# Tuning a minibinder against AIG2-like protein C

The starting design is a 68-residue, three-helix minibinder that sits across helices and loops of its target, AIG2-like protein C from Arabidopsis thaliana. None of these binders has been made or tested, so all structures and binding effects are predictions.

Target: MLSGKAAYDLFVYGSLQEPEVVYVLLNRVPDHVSAVLSGFHRFRLKGRVYPTILPDGTGKVNGKVLKGITDDELKMLDEFEDVEYDRKTVEVMLTDTSEKLQVETYVWKNKDDPDLYGEWDFEEWRQHDKEDFVTATKKFLENRRLPEAKTRMDTFKTFFKQDLENGKPLDS

Starting binder: SRLTPEEVVELFRDELLEEYRLFRPFFGPAARYLVFLAAVRAIAEYEGRDASEEEKEAIYERVRRLAQ

The two are predicted to dock like this:
């Protein structure tokens, strides 16, 4: 393509596998294909309905590649995800074609997090948590647009990132 | 008289904690953003004024401690 716009392919393995969630966040559903990420494990997180991944030599993670994500869309997803995840480039295998592809994905920041456990299941989430997750995401986005938030969003994100980087307990 | 950020957060403590509890499973610590906005709105509604940037910073620090 001769377009000057950057485009990314994003491997998703949690709630972003659900088209309704993607639509709420992006206002469209990108083309997508099934894929497998080798060398990672998909964990549950205590007290949360969403998963994360970390490197694990023999593990595999089933998910989807969302194709043709724009810079602006990636910034939106980064804002949604960036508190607890780092975005990283990884290699996945497309299940239909066996093609290998370099894609972006979200990996947990804190590899020693005591909240990590077990194995997260997408169909269990879809059955039990999807509706509430979609509702909560819509409310989050609505509140983000309120006038009182506009001038200080960057400040809030800075404070939140500092908490994670410092490893600081939430309150002593 | 006029409430400090600490007093606003304490006055609405139960509502703010319920908001956090409702959204924490979906967003984790990022749910504090919703709680922060709720506290800023409380100043706007209760005091009839916008919170200053210094007050917003104090509100965030208090919310961070409240919303575990």
């Amino acid at each position: 393509m001769l377009s000057g716009k950057a485009a990314y392919d994003l491997f998703v393995y949690g709630s972003l596998q659900e088209p309704e969630v993607v639509y709420v966040l992006l206002n469209r559903v990108p083309d997508h294909v099934s894929a497998v990420l080798s060398g990672f494990h998909r964990f549950r997180l205590k007290g949360r309905v969403y998963p994360t991944i970390l490197p694990d030599g023999t593990g595999k993670v089933n998910g989807k590649v969302l194709k043709g994500i724009t810079d602006d869309e990636l910034k939106m997803l980064d804002e949604f995800e960036d508190v607890e995840y780092d975005r990283k480039t990884v290699e996945v295998m497309l299940t239909d074609t066996s093609e290998k592809l370099q894609v972006e994905t979200y990996v947990w920041k804190n590899k020693d997090d005591p909240d990590l456990y077990g194995e997260w299941d997408f169909e269990e989430w879809r059955q039990h948590d999807k509706e509430d997750f979609v509702t909560a995401t819509k409310k989050f986005l609505e509140n983000r647009r309120l006038p009182e938030a506009k001038t200080r969003m960057d400040t809030f994100k800075t404070f939140f990132k500092q908490d994670l980087e410092n490893g600081k307990p939430l309150d002593s | 008289s006029r409430l400090t950020p600490e007093e606003v957060v304490e006055l609405f403590r139960d509502e703010l904690l319920e908001e956090y509890r409702l959204f924490r499973p979906f967003f984790g610590p990022a749910a504090r953003y919703l709680v922060f906005l709720a506290a800023v709105r409380a100043i706007a509604e209760y005091e009839g004024r916008d919170a200053s940037e210094e007050e917003k910073e104090a509100i965030y620090e208090r919310v961070r401690r409240l919303a575990q």

At the end of the binder's first helix, Phe26 and Phe27 rest on a largely hydrophobic patch that includes target Val49, Phe80, Phe133, Ala136 and Phe140. Beside them, the backbones of binder Pro25 and Gly28 hydrogen-bond to target Val49 and Tyr50. The other two helices reach toward the target's C-terminal region.

Each variant is compared with the reference, the best design so far. Residues belong to the binder unless labelled as the target's.

## Arg24Tyr

What does trading a positive charge for a ring do in helix 1?

Result: Predicted affinity rises, and this variant becomes the reference. Arg24 only grazes target Gly47 and Arg48, whereas Tyr24 lies against that arginine and hydrogen-bonds to it. A neutral ring probably suits this neighbour better than another positive charge.

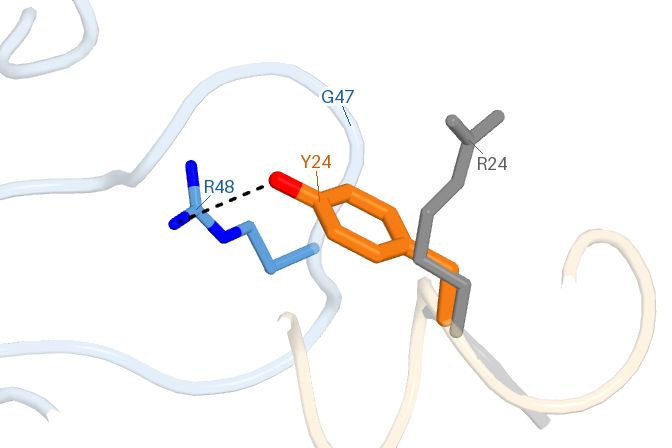
Arg24Tyr beside target Gly47 and Arg48, with the old side chain gray, the new one orange and target residues blue. These views use one predicted model apiece and draw its polar contacts as dashes; the description keeps to bonds found in a majority of the models.

## Leu34Phe

Does a larger hydrophobic residue suit helix 2?

Result: Predicted affinity holds level, so the reference stays. Both side chains touch target Phe140, and the ring exchanges target Asn143 for Lys139, apparently an even trade.

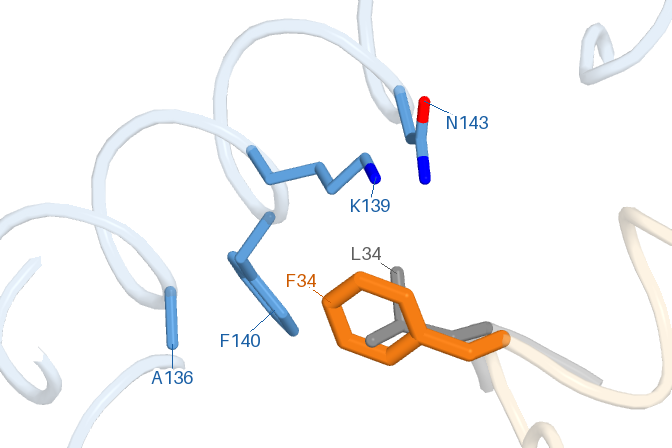
Leu34Phe with target Lys139, Phe140 and Asn143.

## Leu34Trp + Val40His + Gln68Ile

What about two new rings and a hydrophobic final residue?

Result: The predicted effect is neutral, and none is kept. Trp34 retains target Asn143 but loses target Phe140. Position 40 switches from target Glu148 to Arg152, and position 68 from target Pro169 to Ser172.

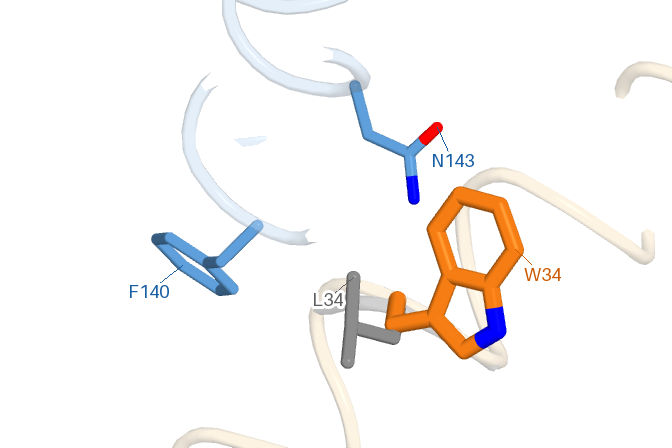
Leu34Trp with target Phe140 and Asn143.

## Tyr24His

How does a smaller ring compare at position 24?

Result: Predicted affinity is about the same, and Tyr24 stays. Histidine still leans on target Arg48 without the hydrogen bond, suggesting that ring packing matters more than that bond.

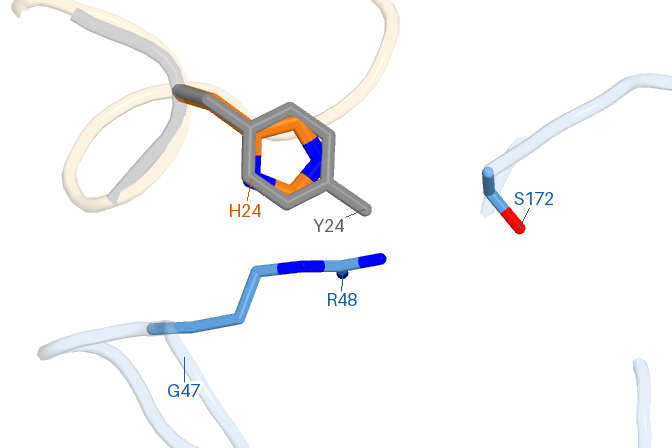
Tyr24His with target Gly47, Arg48 and Ser172.

## Phe23Tyr + Phe27Gly + Leu37His

What happens when three hydrophobic interface residues change?

Result: Predicted affinity falls sharply, and no reliable pose emerges. Glycine removes the ring that touches target Phe80, Ala136, Thr137 and Phe140. That is a plausible cause, though the other mutations may contribute.

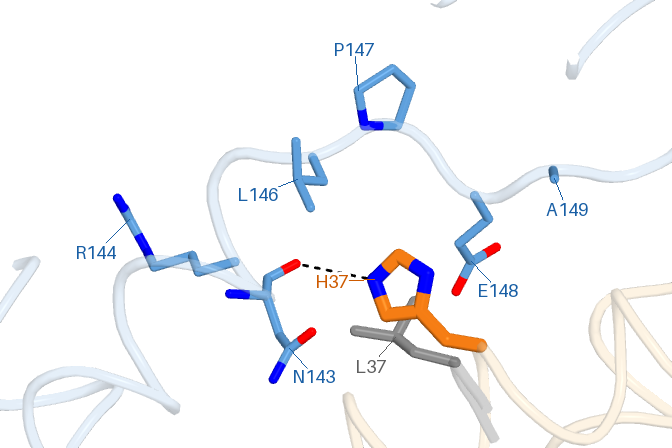
Leu37His with target Asn143, Glu148 and Ala149.

## Pro25Asp + Pro29Arg + Tyr60Asp

Can charged residues replace two prolines and a tyrosine?

Result: The predicted effect is strongly negative, leaving the binder's placement uncertain. In the reference, Pro25 bonds to target Val49, Pro29 meets target Val83 and Glu84, and Tyr60 meets target Phe159. Prolines restrict the backbone, so losing them may loosen the turn between helices 1 and 2.

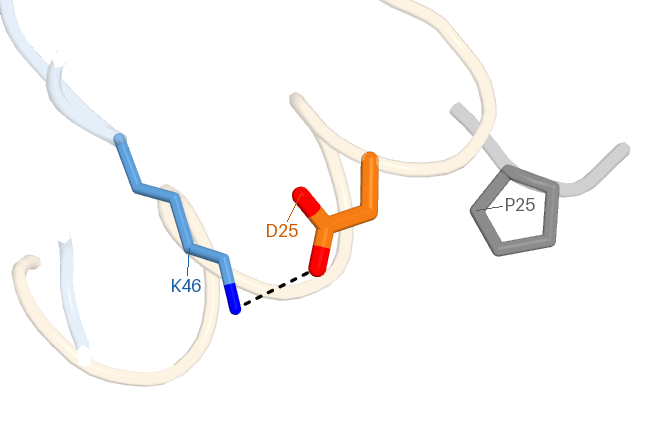
Pro25Asp near target Lys46, with the old binder overlaid on the new pose.

## Phe23Tyr + Phe26Leu + Val40Ala

What comes of adding a hydroxyl and trimming two side chains?

Result: The predicted effect is positive, and all three mutations enter the reference. Tyr23 adds a hydrogen bond to target Lys139, Leu26 keeps only target Phe133, and Ala40 makes no lasting contact. The binder shifts, bringing Phe27 to target Phe133 and Ala30 to target Asp82. These gains may outweigh the lost packing, but no single mutation can take the credit.

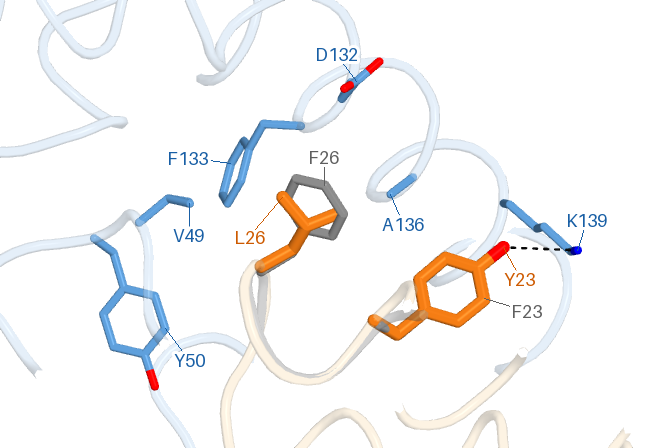
Phe26Leu and Phe23Tyr with target Val49, Phe133, Ala136 and Lys139.

## Tyr24Gly + Phe27Glu + Ala30Phe

What if two rings go and another appears nearby?

Result: Predicted affinity falls steeply, with no dependable pose to inspect. Glycine cannot cover target Arg48 as tyrosine does, glutamate would put charge into the hydrophobic patch, and Phe30 might crowd target Asp82.

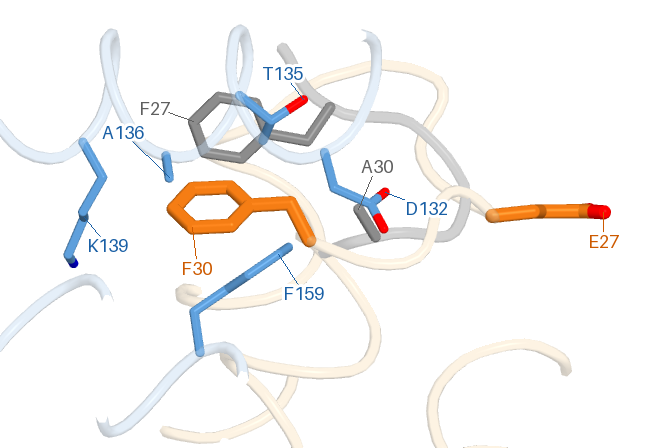
Ala30Phe and Phe27Glu near target Asp132, Ala136 and Lys139, with the old binder overlaid on the new pose.

## Leu26Phe + Leu34Phe + Asp50Glu

How do two phenylalanines and a longer acidic loop residue fare?

Result: Predicted affinity rises, making this the reference. In a shifted pose, Phe26 regains target Val49, Asp132 and Ala136, while Phe34 spans target Lys139, Phe140 and Asn143. Glu50 lies near target Asp154, a like charge. Broader packing is the likelier benefit, although Leu34Phe alone is neutral in an earlier background.

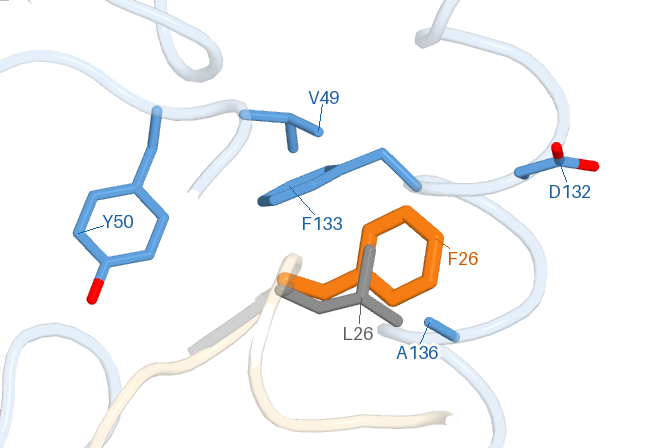
Leu26Phe with target Val49, Asp132, Phe133 and Ala136.

## Gly48Trp

What does bulk do in the loop after helix 2?

Result: Predicted affinity falls. Gly48 just brushes target Lys157, and tryptophan finds no stable partner. The pose shifts, bringing Glu6 and Val9 against target Phe159. The contacts don't explain the drop, though the loop may need glycine's flexibility.

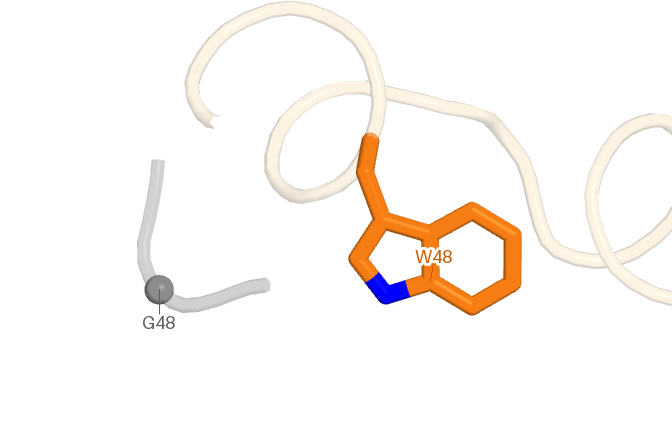
Gly48Trp, with the old binder overlaid on the new pose and no target residue close enough to draw.

## Phe27His + Pro29Ala + Ala30Leu

Does a polar ring suit position 27 when the start of helix 2 also changes?

Result: The predicted effect is large and negative. His27 hydrogen-bonds to target Glu81 and the backbone of target Phe80, but leaves target Ala136, Thr137 and Phe140. Leu30 takes over part of that surface as the binder moves, and Gly28 loses its bond to target Tyr50. The new polar contacts seem a poor substitute for the original fit.

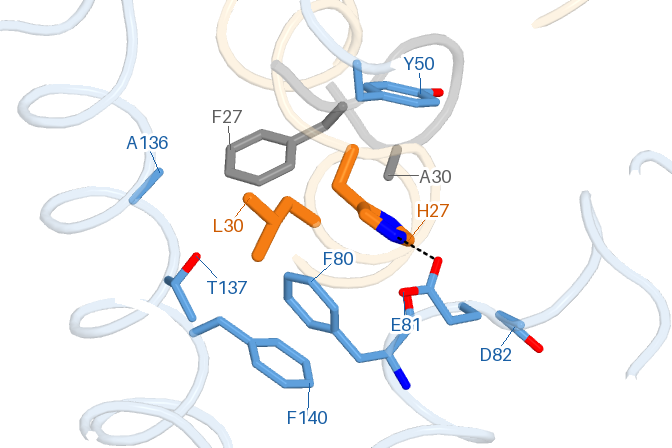
Phe27His and Ala30Leu with target Phe80, Glu81, Ala136 and Phe140.

## Phe26Leu + Pro29Ser + Lys56Leu

What do two leucines and a serine bring?

Result: Predicted affinity falls a long way. Ser29 hydrogen-bonds to target Asp82 and Glu84, and Leu56 reaches target Phe156. However, Leu26 loses target Val49 and Ala136, and Phe27 slips off target Phe140. Central packing may count for more than these additions.

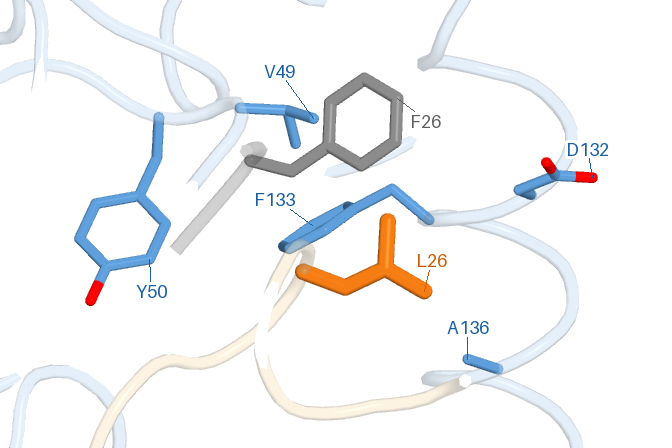
Phe26Leu with target Val49, Asp132, Phe133 and Ala136.

## Pro25Gly + Phe26Leu + Ala44Arg

How does Leu26 fare with a flexible neighbour and an arginine in helix 2?

Result: There is a large fall in predicted affinity. Gly25 preserves the backbone bond to target Val49, but Leu26 again covers less of the patch, and Arg44 gives up alanine's contact with target Met153. The altered pose also separates Phe27 from target Phe140 and Ala30 from target Asp82.

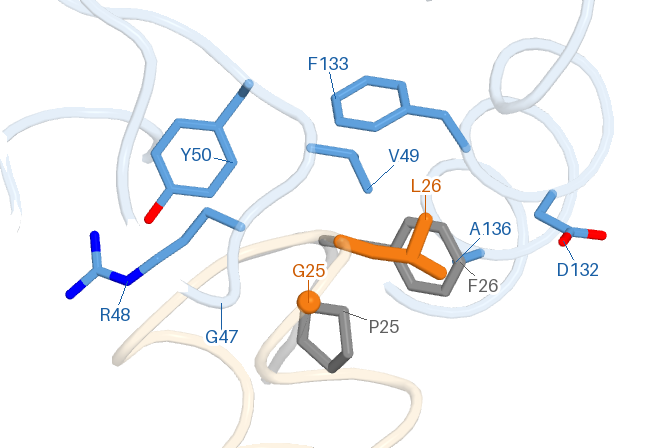
Phe26Leu and Pro25Gly with target Val49, Phe133 and Ala136.

## Tyr24Gly + Phe26Leu + Glu50Asp

What follows from shortening three side chains?

Result: The predicted effect is heavily negative. Asp50 swaps a like-charge neighbour for a salt bridge with target Lys150. That apparently cannot offset Gly24 losing target Arg48, Leu26 packing less widely, and Phe27 leaving target Phe80 and Phe140.

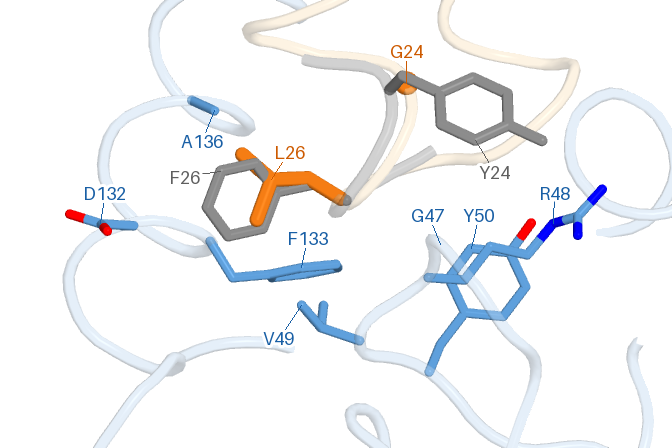
Phe26Leu and Tyr24Gly with target Arg48, Val49 and Phe133.

## Tyr24Gln + Gly28Thr + Ala44Asn

Do neutral polar side chains suit these three sites?

Result: Predicted affinity falls greatly, and the binder cannot be placed with confidence. The mutations alter the partners of target Arg48, Tyr50 and Met153. Branched threonine may distort the turn at position 28, but its effect is not isolated.

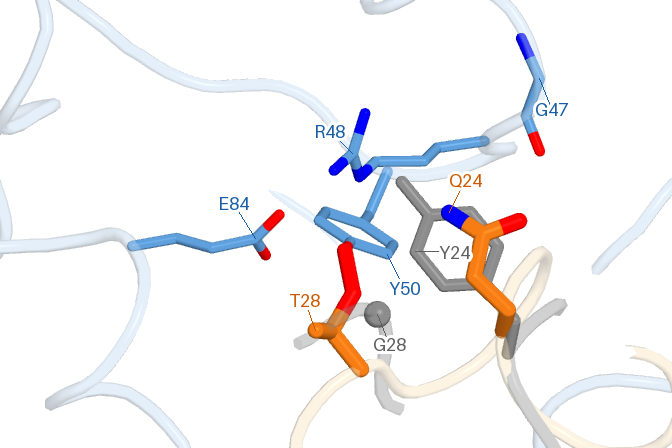
Gly28Thr and Tyr24Gln near target Arg48, Tyr50 and Glu84, with the old binder overlaid on the new pose.

## What this target wants from a binder

The best design is the reference established by Leu26Phe + Leu34Phe + Asp50Glu. It differs from the start by Phe23Tyr + Arg24Tyr + Leu34Phe + Val40Ala + Asp50Glu, with far higher predicted affinity and a confidently modelled interface.

Final binder: SRLTPEEVVELFRDELLEEYRLYYPFFGPAARYFVFLAAARAIAEYEGREASEEEKEAIYERVRRLAQ

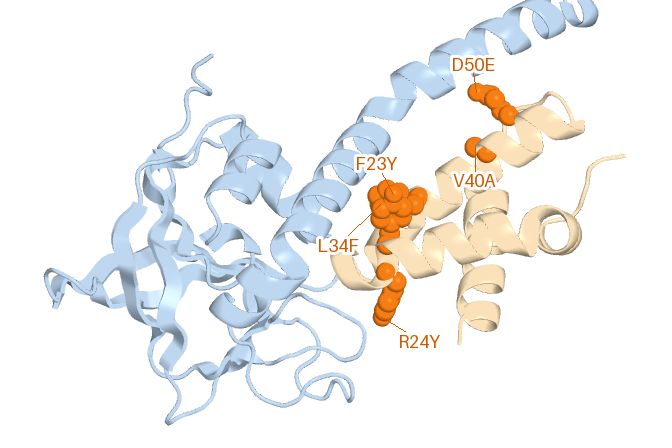
The final complex, with the target pale blue, the binder pale orange and side chains that differ from the start as orange spheres.

The predictions favor phenylalanines at binder positions 26 and 27, covering the target's hydrophobic patch. Every variant replacing Phe27 fares far worse, though always with other mutations present. Leu26 appears in one improved variant, but consistently covers less of the patch.

Around this core, they favor a ring at position 24, tyrosine or histidine, against target Arg48. Tyr23 and Phe34 pack beside target Lys139, though position 34 tolerates other large hydrophobic residues. Pro25, Gly28, Pro29 and Ala30 form a compact turn whose backbone bonds to target Val49, Tyr50 and Asp82.

The predictions argue against tryptophan at binder position 48, and against combinations that rebuild the turn or put glycine or a polar residue at position 27. Extra hydrogen bonds or a salt bridge do not appear to compensate when Phe27 leaves target Phe140.